Side-chain changes in an antibody Fv against a bacterial DUF2630 family protein

The starting design is an antibody Fv, a heavy and a light variable domain, and it has no reliably predicted position on its target, a bacterial DUF2630 family protein. All structures here are computed, and each effect on binding is a judgement drawn from how a model rates the interface, with nothing measured.

The target sequence is: MRFADDATIEAYREAWSAWQKQLDHLHRVFLDGEPIRPDQLKGLLGREARAKERWEAARRKLLGLDSPLAEPGGKPAEGGNPFK

The starting design is: VH: QVQLVQSGAEVKKPGASVKVSCKAFGYTFTDHATHWVRQAPGQGLEWVGWINPGRGTTRYAQKFQGRVTMTRDTSISTAYMELSRLRSDDTAVYYCARYDTTEYYAIDSWGQGTMVTVSS VL: DIQMTQSPSSVSASVGDRVTIACQASQYIDNDVNWYQQRPGKAPQLLIYAASNLHSGVPSRFSGSGSGTDFTLTINSLQPEDFATYYCQQDFDTPWTFGGGTKLEIK

Structure prediction before any mutation:
């Protein structure tokens, strides 16, 4: 069963690929000792976090969870989790 | 003083393998990544990969994946690069280089280079 | 892969001239650019690290600038020993890549 158009599917594939690339870089640095300047570590972590967030947004669109008329209590509002 | 001394020039036929050595002096070999960079005659610089000599972990540029192997012997502070299934476009000077992790966080010292010539 | 596009490919200049060499990355790379000098028949040598910092022993006539995607190496008051090829290099992500080089020739 498929509810997304081809553009939404392609946006998801791109967001997934971009996140996996950043996650791989993070693992290479922290697990394999790939060289990085110490002052670039915050940037690396930030890029991975932002790519993950973009993937999560694309996933919501793909699954039909990101609607302006979302049912009450069915989806978190923007800013609804202040811990993150 | 930091110094990297490489093995001598090699002449190989297509399909053979070559192994270049790089002995490190004047620094703690296991604290600094060793990079390999090549330069074809009259051309620019091309990164081949790196090895972490402490962990033995490696990363290779995709075009060399499956043909290059980087190793080290920490007891003699020496890194090695082996390139297999050689072809004429592998003809180049191969440099080893140290990535500094104390002040610069950049490649700051290079070996003298090893000419590898691949000809039929 | 991150492409480093370097220009010009060659430049002719006189002793005392100011020379500027440009390098452009195909994506954002913060300040993760190094510059190398390679004299004929010699290994490259580090000039500038992290876009703008002089390596030890490099004369103050060399300077680097830029961040993001656009970077420059400037040589003020060119000297005869500056005849060489210059390369930019990114170390933001692997594979690490070099610019195509700029050959500096003295008129």
């Amino acid at each position: 069963m498929r509810f997304a158009d081809d553009a939404t599917i392609e946006a998801y594939r791109e967001a997934w690929s971009a996140w996996q690339k950043q996650l791989d870089h993070l693992h290479r640095v922290f697990l394999d000792g790939e060289p990085i300047r110490p002052d670039q570590l915050k940037g690396l972590l930030g890029r991975e976090a932002r790519a993950k967030e973009r993937w999560e947004a694309a996933r919501r669109k793909l699954l039909g969870l990101d609607s302006p008329l979302a049912e009450p209590g069915g989806k978190p509002a923007e800013g609804g989790n202040p811990f993150k | 003083q930091v110094q990297l001394v490489q093995s001598g020039a090699e002449v190989k036929k297509p399909g053979a393998s070559v192994k270049v050595s790089c002995k490190a002096f004047g620094y703690t070999f296991t604290d600094h990544a060793t990079h390999w960079v090549r330069q074809a005659p009259g051309q620019g610089l091309e990164w081949v990969g790196w090895i972490n000599p402490g962990r033995g972990t490696t990363r290779y540029a995709q075009k060399f994946q499956g043909r290059v192997t980087m190793t080290r012997d920490t007891s003699i502070s020496t890194a090695y690069m082996e390139l297999s299934r050689l072809r004429s476009d592998d003809t180049a000077v191969y440099y080893c280089a140290r990535y500094d992790t104390t002040e610069y966080y950049a490649i700051d010292s290079w070996g003298q280079g090893t000419m590898v010539t691949v000809s039929s | 892969d991150i492409q480093m596009t370097q220009s010009p490919s060659s430049v002719s200049a006189s002793v005392g001239d100011r020379v500027t060499i440009a390098c452009q990355a195909s994506q954002y790379i913060d300040n993760d650019v190094n510059w190398y000098q390679q004299r004929p028949g010699k290994a490259p040598q580090l000039l500038i690290y992290a876009a703008s910092n002089l390596h030890s022993g490099v004369p103050s006539r060399f300077s680097g600038s830029g961040s993001g995607t656009d970077f420059t190496l400037t040589i003020n008051s060119l000297q005869p020993e500056d005849f060489a090829t210059y390369y930019c290099q990114q170390d933001f992500d692997t594979p690490w890549t070099f610019g195509g080089g700029t050959k500096l020739e003295i008129k």

Binder residues are marked heavy or light, and numbering runs sequentially along each chain without following an antibody scheme. Each variant is made from the running best and compared with it.

The first variant makes the change light D93F in CDR-L3. With the starting pose unsettled, light Asp93 has no assignable partner. The variant ranks lower than the start. Trading a small acid for an aromatic ring leaves the placement uncertain, so contacts cannot explain the result.

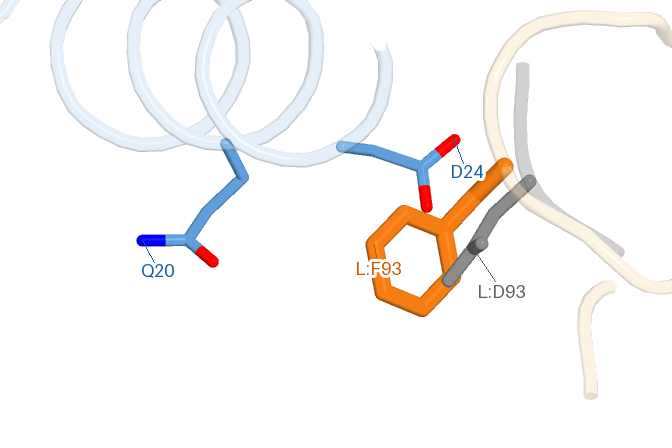
Light D93F near target Gln20 and Asp24, with the old binder laid onto the new pose, the old side chain gray, the new one orange and target residues blue. The close-ups each come from a single predicted structure, whose polar contacts are dashed; a bond that most other predictions lack is treated as absent in the text.

In the same loop, light D91K reverses the charge of light Asp91, whose partners are likewise undefined. Predicted affinity is lower. No dependable pose emerges, though the result may mean that this position prefers an acid.

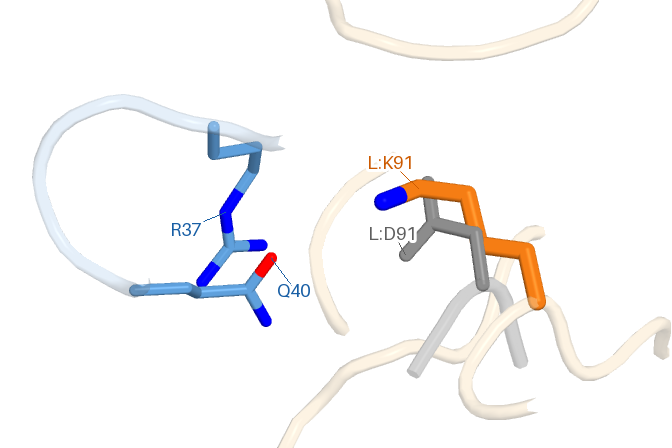
Light D91K beside target Arg37 and Gln40.

Light D91Y replaces that same aspartate with a large, neutral ring. Predicted binding is reduced, and the pose is still unresolved. Since lysine and tyrosine both fall short, the aspartate's charge or small size probably matters. The start remains the running best.

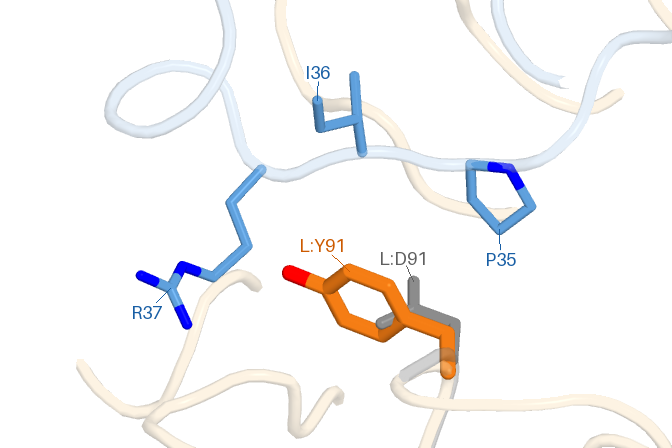
Light D91Y near target Pro35, Ile36 and Arg37, with the old binder laid onto the new pose.

The next variant pairs heavy T34S in CDR-H1 with light D32S in CDR-L1. Neither old residue has contacts that can be trusted. This variant ranks higher and becomes the running best, carrying both serines forward. The complex now has a defined pose, in which light Ser32 grazes target Arg37 and Gln40 while heavy Ser34 makes no consistent target contact. Smaller side chains may help the loops settle, but this comparison cannot divide the credit between them.

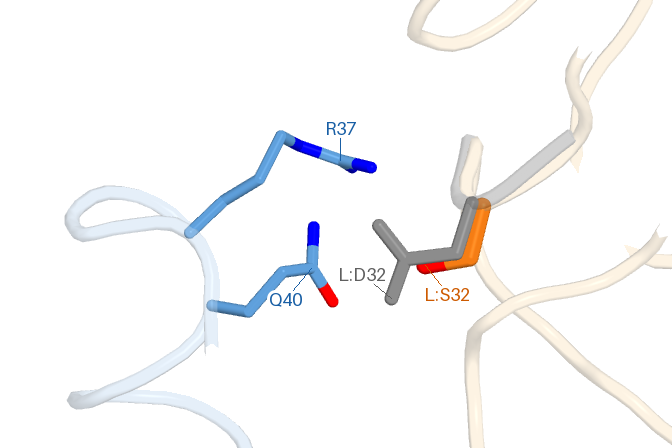
Light D32S beside target Arg37 and Gln40.

Heavy Y105N and light D91N come together next. Heavy Tyr105, in CDR-H3, lies against target Arg37 and Pro38, and light Asp91 forms a salt bridge with that same arginine. Predicted affinity is far lower, and the Fv can no longer be placed with confidence. A likely reason is that target Arg37 loses both an aromatic surface and a countercharge, although the two losses are not separated here.

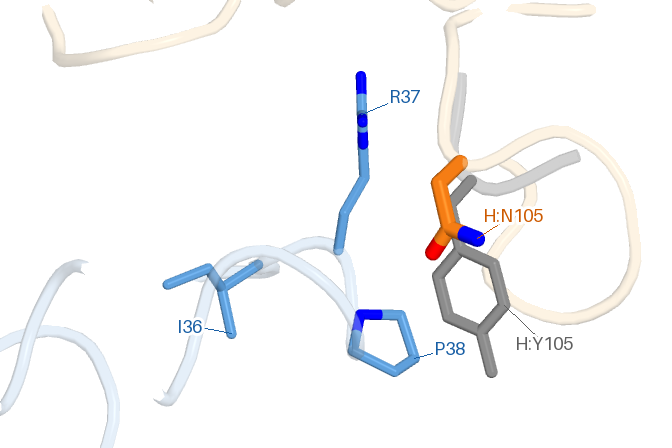
Heavy Y105N beside target Ile36, Arg37 and Pro38.

Heavy W50R alters CDR-H2, where heavy Trp50 covers target Gly33, Glu34 and Pro35 and hydrogen bonds to the glutamate. The variant ranks far lower. Its pose is uncertain, so no new contacts can be assigned. Arginine could in principle pair with a glutamate, but its flexible chain is probably a poor substitute for a broad, rigid ring against this target loop.

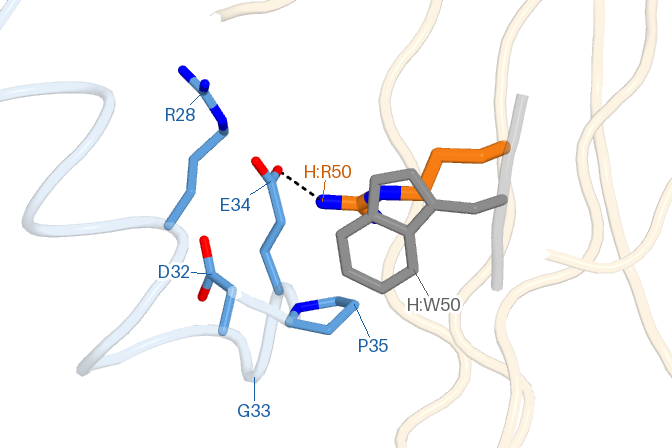
Heavy W50R with target Arg28 and the stretch from Asp32 to Pro35.

Another variant combines heavy W50L with light S32R, changing the same tryptophan on the target loop along with the serine that brushes target Arg37 and Gln40. Predicted binding is sharply reduced, and the defined pose disappears. Leucine is hydrophobic but lacks the tryptophan's flat face and hydrogen bond donor, while the new arginine would bring positive charge near target Arg37. Either change could be responsible.

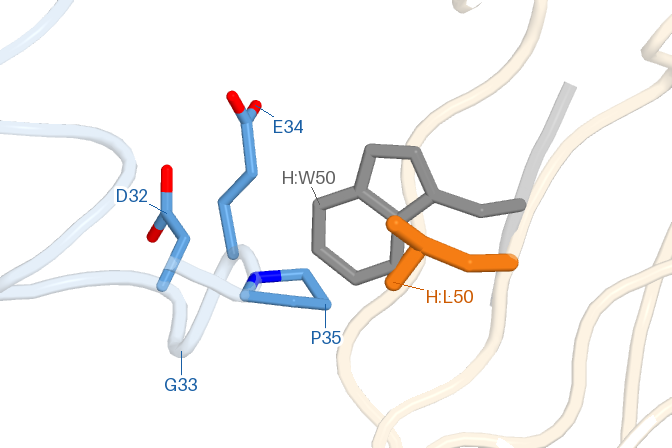
Heavy W50L beside target Asp32, Gly33, Glu34 and Pro35.

Heavy Y99F in CDR-H3 is paired with light T94P in CDR-L3. Heavy Tyr99 rests on target Pro35, and light Thr94 hydrogen bonds to target Arg28. The pair ranks far below the running best, with no reliable placement. Both changes remove a hydroxyl, and proline also restricts the backbone, so lost hydrogen bonding or a distorted loop is plausible. Neither change can be blamed alone.

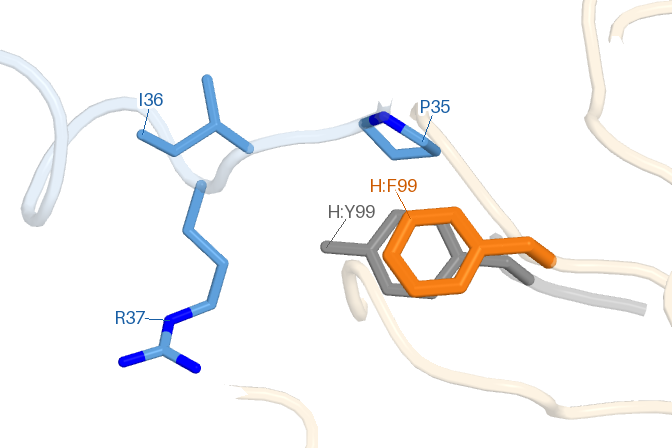
Heavy Y99F beside target Pro35, Ile36 and Arg37.

Light F92W enlarges the CDR-L3 ring that leans on target Arg47. Predicted affinity is lower. The tryptophan keeps that contact and also reaches target Gln40, so the contacts offer no clear explanation. Touching more of the target does not necessarily make a better fit.

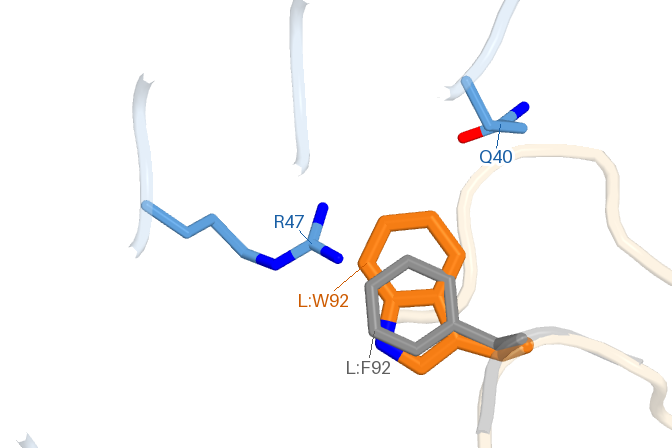
Light F92W beside target Gln40 and Arg47.

The next changes are heavy N52I and light S32K. Heavy Asn52, in CDR-H2, hydrogen bonds to the backbone of target Gly33, and light Ser32 sits at the edge of target Arg37 and Gln40. Predicted binding is greatly reduced, and the pose becomes indeterminate. An isoleucine side chain cannot supply the hydrogen bond, and lysine may be repelled by target Arg37. Both variants with a base at light position 32 fare badly, but each carries a second change, so repulsion remains an inference.

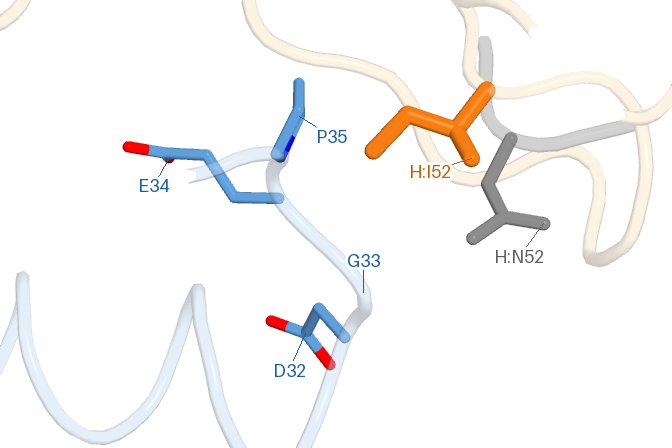
Heavy N52I beside target Asp32, Gly33, Glu34 and Pro35.

Heavy Y105Q changes only the tyrosine lying against target Arg37 and Pro38. It ranks far lower and leaves the Fv without a settled position. This time the loss belongs to one residue. Glutamine, like the earlier asparagine, offers a polar amide in place of a ring, which suggests that the target's arginine and proline need a broad surface to rest on.

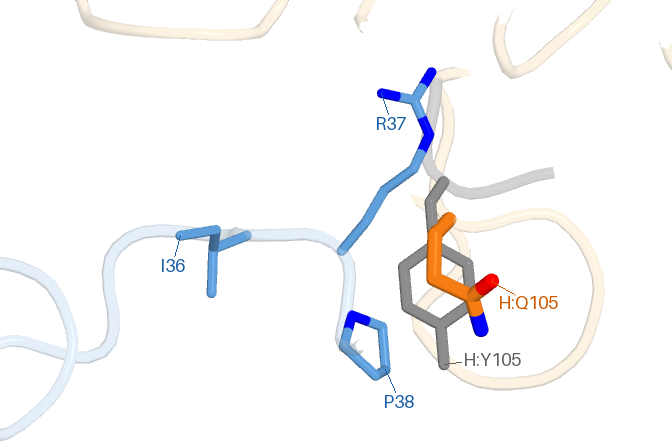
Heavy Y105Q beside target Ile36, Arg37 and Pro38.

Light S32D restores the starting aspartate in place of the serine that skims target Arg37 and Gln40, while heavy Ser34 stays. Predicted affinity is lower. Yet the aspartate forms a salt bridge with target Arg37 and presses against Gln40, and the arginine gains hydrogen bonds from light Asn34 and the backbone of heavy Tyr105. These contacts do not explain the drop, though burying another acid near light Asp91 may carry a cost. The comparison does show that serine is favored over aspartate here in its own right.

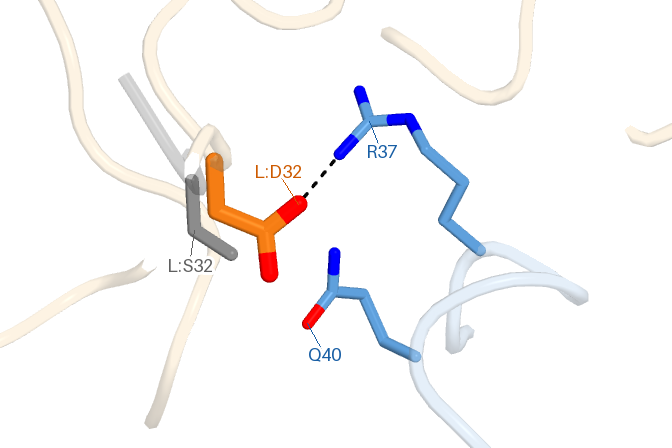
Light S32D beside target Arg37 and Gln40.

Heavy A33V adds two methyl groups to a CDR-H1 residue in contact with target Pro35. Predicted binding is improved, and the valine joins the two serines in the running best. It still meets target Pro35, while nearby contacts shift. Heavy Trp50 gives up its packing against target Gly33 and Pro35 and picks up Asp32, and heavy Arg59 gains a salt bridge with target Glu34. The valine may fill the space beside the proline better and so adjust how the target loop sits against CDR-H2.

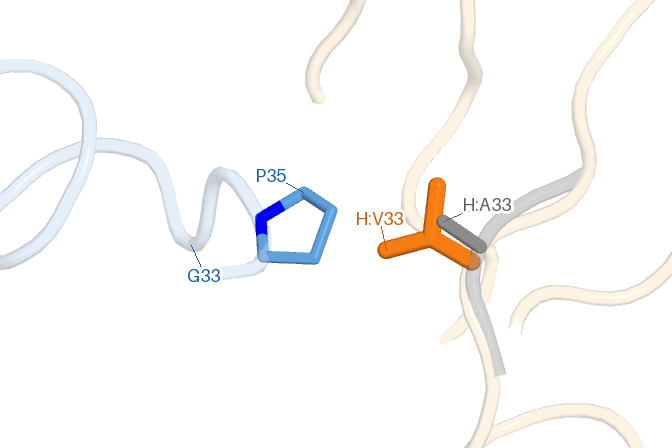
Heavy A33V beside target Gly33 and Pro35.

Heavy Y104S removes a CDR-H3 ring that has only glancing contact with target Arg37. The variant ranks higher and takes over as the running best. The serine's own contact is just as marginal, but heavy Trp50 regains target Pro35, and light Asp91 now hydrogen bonds to target Gln40 through both backbone and side chain. In exchange, light Asp30 and Asn31 lose their hydrogen bonds to that glutamine, and light Ala50 leaves target Arg37. The benefit seems indirect, perhaps because less bulk lets the two chains seat differently.

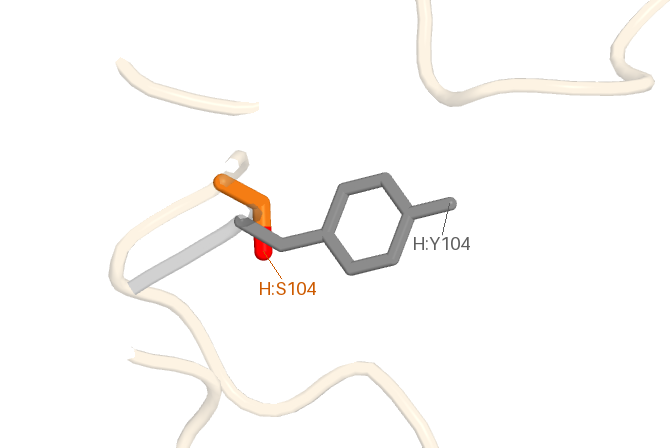
Heavy Y104S, with no target residue close enough to be drawn.

Heavy H35Y in CDR-H1 and heavy Y99K in CDR-H3 both alter the surroundings of target Pro35, which heavy His35 just reaches and heavy Tyr99 rests against. Predicted affinity is far lower, so neither change is kept. The lysine still lies against the proline, while the new tyrosine has no consistent target contact. Light Thr94 and Trp96 pick up contacts with target Glu34, but heavy Arg59 loses its salt bridge to it, and heavy Trp50 loses its packing against target Asp32 and Pro35. Together the changes appear to draw the target loop away from CDR-H2.

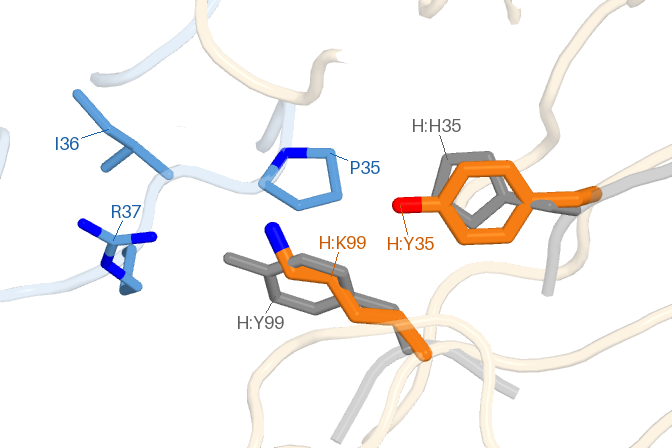
Heavy Y99K and heavy H35Y beside target Pro35, Ile36 and Arg37.

The best design overall carries heavy A33V, T34S and Y104S together with light D32S. It ranks far higher than the start, and its interface is predicted with confidence.

Its sequence is: VH: QVQLVQSGAEVKKPGASVKVSCKAFGYTFTDHVSHWVRQAPGQGLEWVGWINPGRGTTRYAQKFQGRVTMTRDTSISTAYMELSRLRSDDTAVYYCARYDTTESYAIDSWGQGTMVTVSS VL: DIQMTQSPSSVSASVGDRVTIACQASQYIDNSVNWYQQRPGKAPQLLIYAASNLHSGVPSRFSGSGSGTDFTLTINSLQPEDFATYYCQQDFDTPWTFGGGTKLEIK

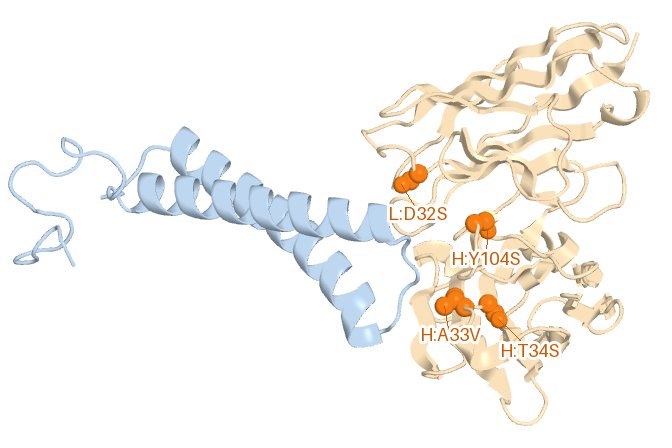
The whole final complex, with the target pale blue, the binder pale orange and the side chains that differ from the start as orange spheres.

Against this target, the predictions favor a binder that cradles the loop from Gly33 to Arg37 and reaches the helical residues on either side. Target Pro35 is met by a small branched hydrophobe, heavy Val33, and by the rings of heavy Trp50 and Tyr99. Heavy Asn52, Arg55 and Thr57 supply hydrogen bonds to the backbone of target Gly33, Leu31 and Asp32 respectively, and heavy Arg59 pairs with target Glu34. Target Arg37 is best served by an aromatic ring at heavy 105 and an acid at light 91, with a hydrogen bond from light Asn31. Light Ser32 and Asp91 hydrogen bond to target Gln40, light Phe92 lies against target Arg47, and light Asp93 pairs with target Arg28.

Single changes give the strongest support to keeping heavy Trp50 and Tyr105. They also favor valine at heavy 33, aspartates at light 91 and 93, and small neutral serines at light 32 and heavy 104. The predictions argue against enlarging light Phe92 to tryptophan or returning an acid to light 32. Less certainly, because the changes come in pairs, they disfavor a base at light 32, proline at light 94, isoleucine at heavy 52, tyrosine at heavy 35 and replacement of heavy Tyr99.